The target is a DUF3788 family protein from Bacillota: MFERMLEGGHRPTPEEIQNTLGREACAHLARLETRLADLYDLRKELRFPFGKDYGWGIKYSHKAVHLAYAFLEQGAFTVMLQIGDGRVPVLKECLSSLSDKAQSLWENRYPCGEEGGWIRYRILKPDEIEEVLRLIAIKKAPPKKR

The starting design is an 82-residue minibinder: QPFFSYASLANFAANIAELLQQAKSPRLAKRFERLLEKLQRLNGNASEEEMERLADEMFDLFDEVQNALDAMEEDDDDDDDQ

Backbone model:
Amino acid sequence: MFERMLEGGHRPTPEEIQNTLGREACAHLARLETRLADLYDLRKELRFPFGKDYGWGIKYSHKAVHLAYAFLEQGAFTVMLQIGDGRVPVLKECLSSLSDKAQSLWENRYPCGEEGGWIRYRILKPDEIEEVLRLIAIKKAPPKKR
Amino acid sequence: QPFFSYASLANFAANIAELLQQAKSPRLAKRFERLLEKLQRLNGNASEEEMERLADEMFDLFDEVQNALDAMEEDDDDDDDQ
Repeated sequence: MFERMLEGGHRPTPEEIQNTLGREACAHLARLETRLADLYDLRKELRFPFGKDYGWGIKYSHKAVHLAYAFLEQGAFTVMLQIGDGRVPVLKECLSSLSDKAQSLWENRYPCGEEGGWIRYRILKPDEIEEVLRLIAIKKAPPKKR
Repeated sequence: QPFFSYASLANFAANIAELLQQAKSPRLAKRFERLLEKLQRLNGNASEEEMERLADEMFDLFDEVQNALDAMEEDDDDDDDQ
């Protein structure tokens, strides 16, 4: 359950990714990517950024600026992003309007700098896609309006 | 379940190196060189406290490189006479 793709010497094929994610998680990922492409100058790259701790994931960037990783898991994926100190005030302005899940993930973040940190948000439901998009927008505001 | 091991931080250093080539900041590059020296000196033998400090330095640097790149991107939004 939620096993990750941990063989760094074997870059997974699109078919292997689809089989690992399954139909529902693939649909969630496609929706996330569509929304990111609408909001950002989106680049995506299949990477192994933290080794076997996280396995293979998709790196999403706005040009060169990192937005998030999506780590590939059996039946799901986990969106992982760093919110730096400079963006923490923006997060705090809306933190109480986020779900209990998001608030808990922030409370239990891996701390970076004075107030920032990494959060790991596993996507299990469609509503969570919209919430993680809000978190990504807090990290890096979309350059395009609307 | 630990967030990061020594191996994960060593792996991630390559991502920072890529970003630094785009940021073209000698100051940030020098910080990265010192970080790599610490990583090599520890060579997987870091105590828990050393690991926490290493991770904090690495992710603080990652954030600063992102801020530098982001500042370049903000100025690239619409005043495009290039």

The site centers on the target's F50, Y54, M80, Y110 and W118, a mostly aromatic surface bordered by charged residues such as R47, D53 and K140. The binder covers it with its N-terminal loop and helices 1 and 3. All structures and effects described here are computational predictions, not measurements.

## Design 1: D56R/D63Q

In binder helix 3, D56 hydrogen-bonds to the backbone of target G113, while D63 grazes target Q82, G84 and D85. What does replacing both acids do?

Prediction: The design ranks better than the start and becomes the current lead. Q63 rests against target G84, R56 brushes target P111, and binder D60 takes over the bond to G113. Removing a negative charge near target D85 may help, though neither mutation is tested alone.

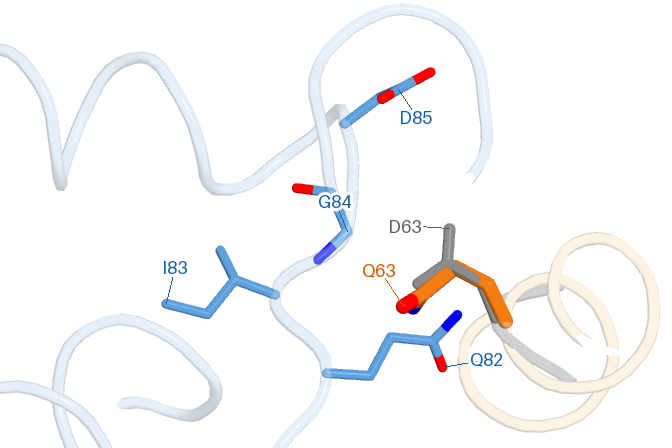
D63Q, with the old side chain gray, the new one orange, and target Q82, G84 and D85 blue. The close-ups each come from a single predicted structure, whose polar contacts are dashed; the discussion ignores those that don't recur across predictions.

## Design 2: F3I/F4L

Binder F3 makes a backbone hydrogen bond to target Y54 and touches M80, Y110, W118 and R120. Its loop neighbor F4 touches target F50, Y54, M80, Y110 and W118. Can aliphatic side chains replace these rings?

Prediction: This is expected to be a far weaker binder. I3 reaches only target Y54 and Y110, L4 only F50 and Y54, and binder F12 loses its backbone bond to target P49. The smaller pair probably leaves the aromatic surface poorly covered.

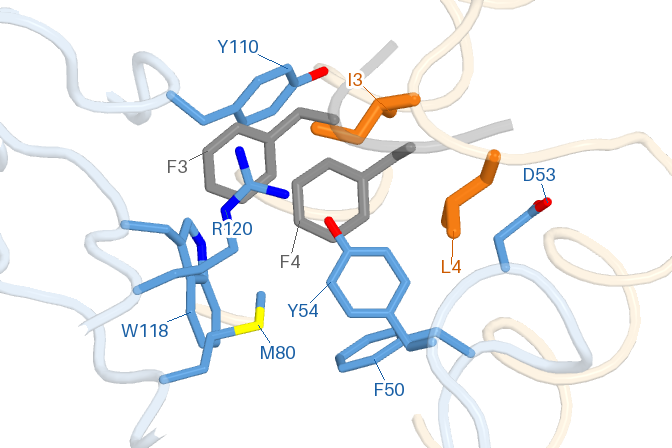
F3I/F4L among target F50, Y54, M80, Y110, W118 and R120.

## Design 3: F59K/E73Y

Binder F59 lies against target F50, Y110, C112 and W118, with a backbone hydrogen bond to Q82. Farther along helix 3, E73 touches target K63. What if they become lysine and tyrosine?

Prediction: The pair ranks far worse. The binder cannot be placed reliably, so there are no new contacts to inspect. A charge in the hydrophobic center is the likelier culprit, although E73Y may contribute.

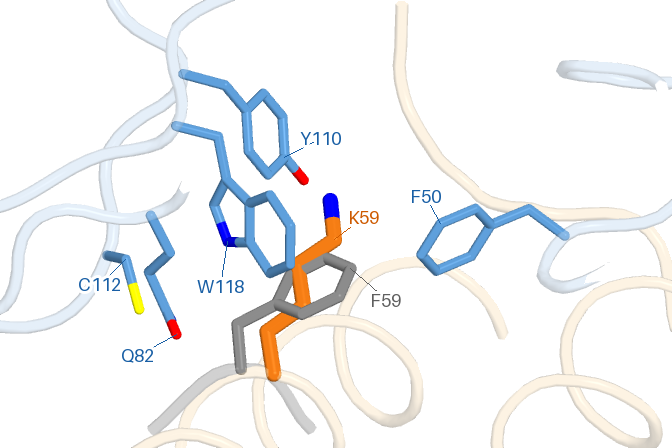
F59K with target F50, Q82, Y110, C112 and W118.

## Design 4: F3Y/N11D

Binder F3 sits on target M80, Y110, W118 and R120, and N11 in helix 1 meets target F50 and G51. How do an added hydroxyl and a new acid fare?

Prediction: A far weaker binder is expected. Y3 merely skims target D53, D11 keeps only G51, and binder F4 loses target F50, M80 and Y110. The hydroxyl may dislodge the loop, but the acid could share the blame.

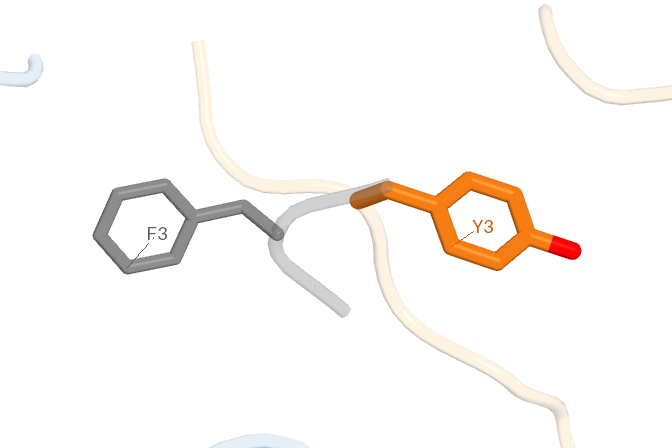
F3Y, with the earlier binder laid onto the new pose.

## Design 5: N15E

N15 in binder helix 1 hydrogen-bonds to target R47. What happens when this neutral amide becomes a longer, negatively charged side chain?

Prediction: N15E ranks better and joins the current lead. The glutamate forms salt bridges with target R47 and K59, hydrogen-bonds to Y69 and leans on P49. Its charge and reach appear well matched to the two basic residues.

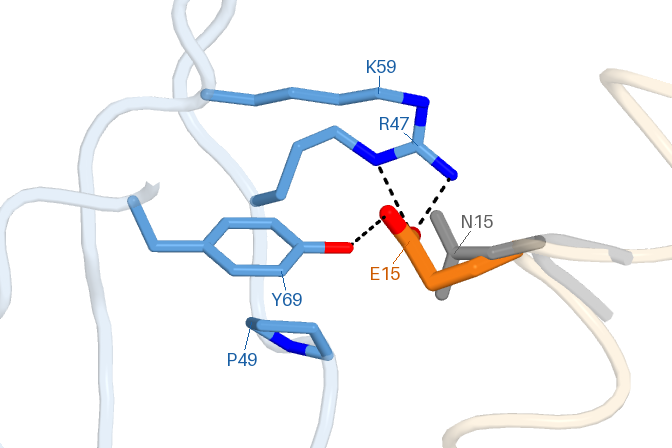
N15E beside target R47, P49, K59 and Y69.

## Design 6: S8G

Binder S8, in helix 1, touches target F50 and hydrogen-bonds to its backbone and to D53. Does removing the side chain matter?

Prediction: The ranking is about the same, and the current lead keeps serine. G8 makes only glancing contact with target P49, F50, G51 and D53, while binder Q63 gains a bond to target Q82. The serine's bonds seem dispensable or easily offset.

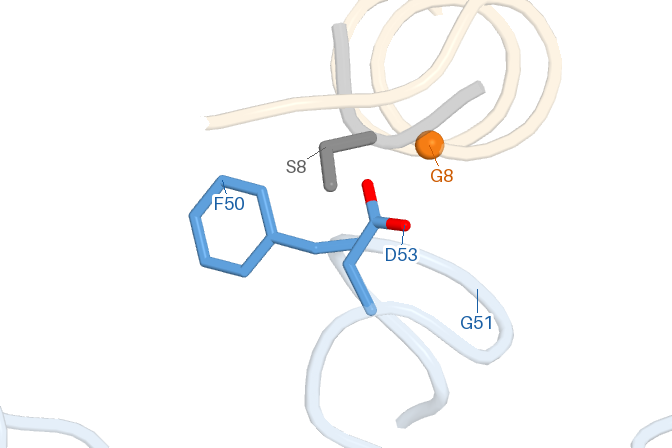
S8G near target F50, G51 and D53.

## Design 7: F4L/E74N

Binder F4 spans target F50, Y54, M80, Y110 and W118, whereas E74 in helix 3 has no lasting partner on the target. How do these mutations fare with F3 intact?

Prediction: The design ranks about level and is not kept. L4 again touches just target F50 and Y54, and N74 grazes K140. This suggests that the large loss in design 2 comes from F3I, or from removing both rings together.

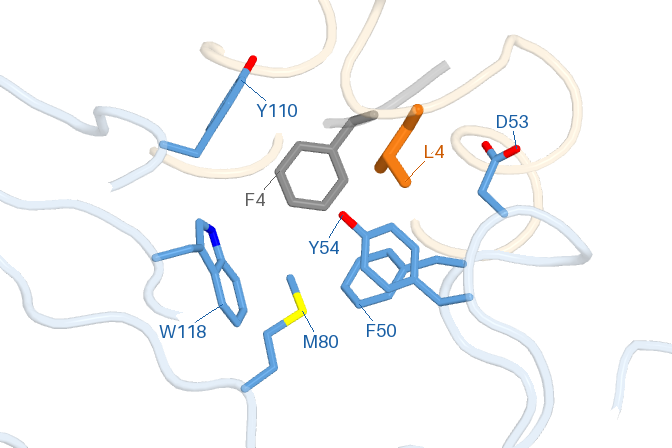
F4L against target F50, Y54, M80, Y110 and W118.

## Design 8: S8D/N11H

Binder S8 bonds to target F50 and D53, and N11 rests on target F50 and G51. What follows when aspartate and histidine face this target loop?

Prediction: Expected binding is little changed, so the current lead stands. H11 keeps the asparagine's partners, and D8 touches target F50 and D53. Binder S5 loses its backbone bond to D53. The contacts do not explain why two acids so close together are tolerated.

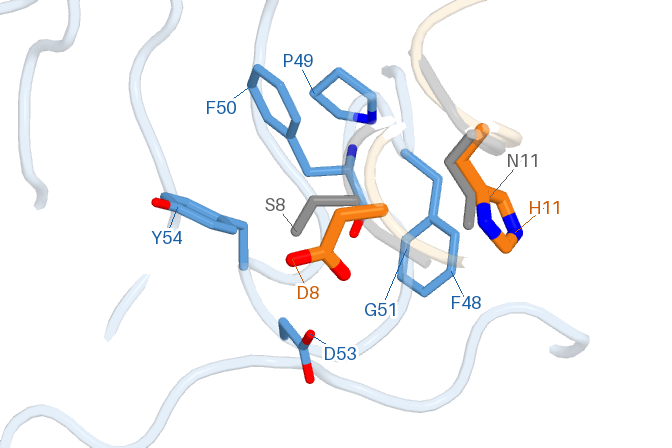
S8D/N11H along target P49, F50, G51 and D53.

## Design 9: N11I/Q66E

Binder N11 contacts target F50 and G51. In helix 3, Q66 lies against target H66 and hydrogen-bonds to its backbone and to K139. What do isoleucine and glutamate bring?

Prediction: Together they rank worse. I11 keeps the same partners, while E66 retains the backbone bond and forms a salt bridge with target K139 but stops packing against H66. That loss may outweigh the new charge pair, or branched isoleucine may fit poorly.

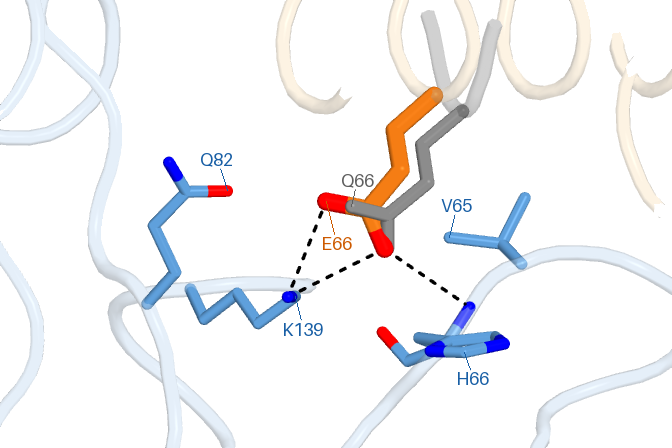
Q66E with target V65, H66, Q82 and K139.

## Design 10: E15K/D60H

Binder E15 pairs with target R47 and K59, and D60 in helix 3 bonds to the backbone of target G113. What if both acids give way, to lysine and histidine?

Prediction: The result is expected to be a far weaker binder, and no trustworthy bound arrangement emerges. Repulsion between K15 and the target's basic pair is a plausible cause, though it cannot be separated from the effect of D60H.

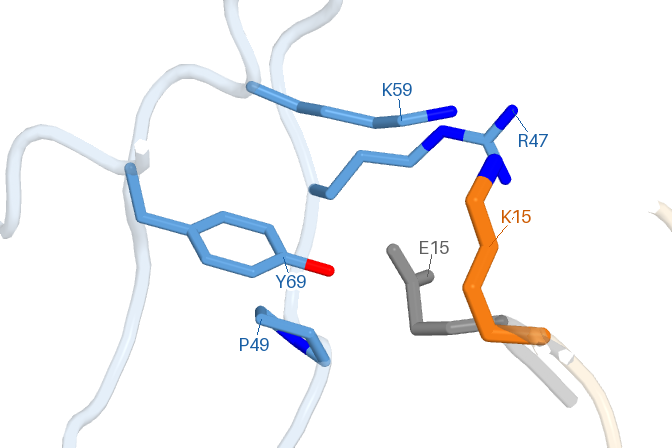
E15K with target R47, P49, K59 and Y69.

## Design 11: D76E

D76, late in binder helix 3, has no persistent contact with the target. Does lengthening it by one carbon make a difference?

Prediction: The ranking hardly moves, and the mutation is left behind. E76 just reaches target K63, and binder E73 gains a salt bridge with target K140. Such peripheral charges probably add little because water competes for them.

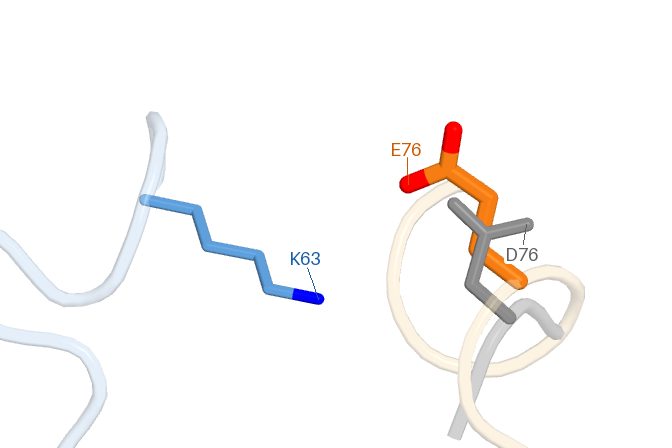
D76E next to target K63.

## Design 12: E15D

Binder E15 engages target R47, P49, K59 and Y69. Does a shorter acid do the same job?

Prediction: Aspartate ranks worse. It keeps the salt bridge to target R47 and the hydrogen bond to Y69, but loses K59 and P49. Since the charge is unchanged, reach is the likely difference.

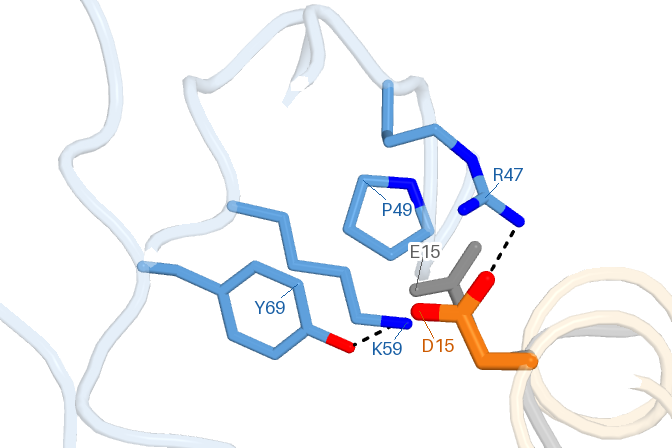
E15D beside target R47, P49, K59 and Y69.

## Design 13: F12Y/D80S

F12 in binder helix 1 shares a backbone hydrogen bond with target P49 and nestles against F50, Y69 and W118. D80, in the binder's tail, skims target K144. How do two hydroxyl-bearing replacements fare?

Prediction: This design is expected to be a weaker binder. Y12 keeps the backbone bond and touches target P49, F50 and Y69 but no longer W118, and S80 finds no steady partner. The tyrosine hydroxyl may suit this hydrophobic spot poorly, though D80S is not ruled out.

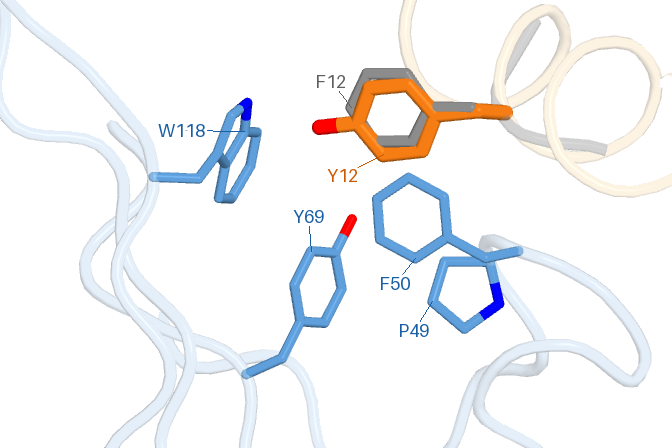
F12Y among target P49, F50, Y69 and W118.

## Design 14: N11A

Binder N11 lies on target F50 and G51. What happens when it is trimmed to alanine?

Prediction: It ranks about the same, leaving the current lead in place. A11 touches only target F50, while binder E73 picks up target H62 and a salt bridge to K140. The amide appears unnecessary.

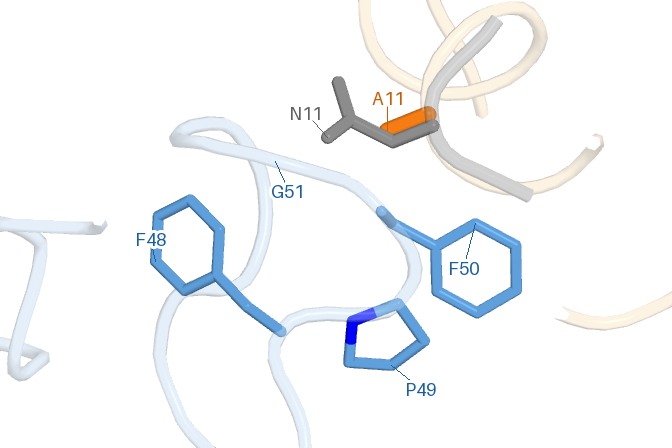
N11A near target F48, P49, F50 and G51.

## Design 15: F4Y/D70S

Binder F4 covers target F50, Y54, M80, Y110 and W118, and D70 in helix 3 forms a salt bridge with target K140. What do tyrosine and serine do here?

Prediction: Expected binding stays similar, and neither mutation is carried forward. Y4 keeps only target Y110, and S70 brushes V65. New contacts from binder E52 and R56 to target Y110, and from R56 to P111, may make up for the losses.

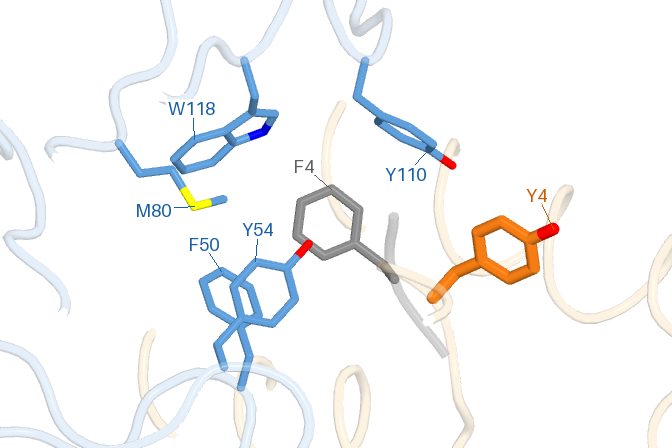
F4Y with target F50, Y54, M80, Y110 and W118.

## Design 16: P2M/N11A

P2 in the binder's N-terminal loop has no stable target contact, while N11 meets target F50 and G51. What does methionine do alongside the alanine?

Prediction: The design ranks better and becomes the current lead. M2 settles against target Y54, M80, Y110, W118 and R120, as binder F3 gives up Y110 and R120. A11 still touches target F50. Because N11A alone changes little, the gain probably comes from P2M, whose flexible, nonpolar side chain can adapt to the aromatic surface.

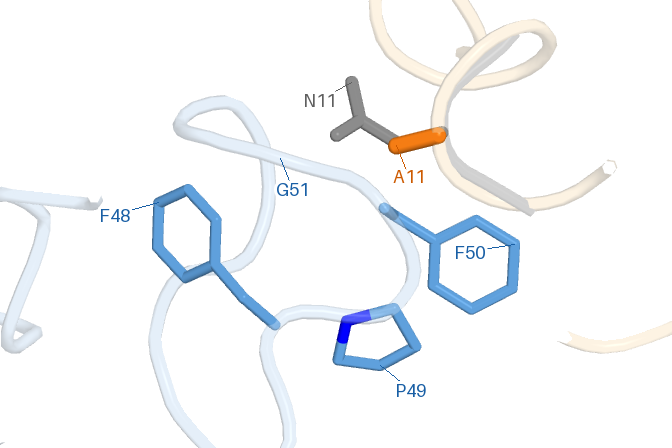
N11A in this design, with target F48, P49, F50 and G51.

## What the target wants

Design 16 is the best overall. It carries P2M/N11A/N15E/D56R/D63Q, ranks far better than the start and has a confidently predicted interface.

Its sequence is: QMFFSYASLAAFAAEIAELLQQAKSPRLAKRFERLLEKLQRLNGNASEEEMERLAREMFDLFQEVQNALDAMEEDDDDDDDQ

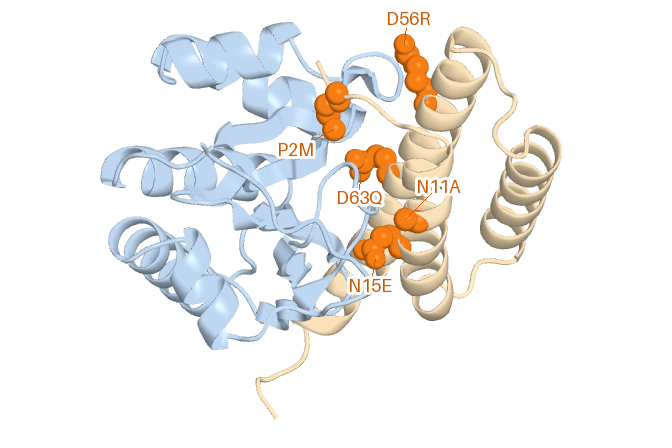
The whole final complex, with the target pale blue, the binder pale orange and side chains that differ from the start as orange spheres.

The predictions favor hydrophobic cover for the target's aromatic center, supplied by binder M2, F4, F12, F59 and F62, with F3 bonding through its backbone to target Y54. They also favor glutamate at binder position 15, long enough to reach both target R47 and K59. In helix 3, R56 and Q63 together are preferred to the original aspartates. Binder positions 4, 8 and 11 each accept some variation, and D76E makes little difference.

The clearest thing to avoid is shortening E15. Paired mutations also argue, less directly, against lysine at binder position 15 or 59, isoleucine or tyrosine at 3, tyrosine at 12 and glutamate at 66.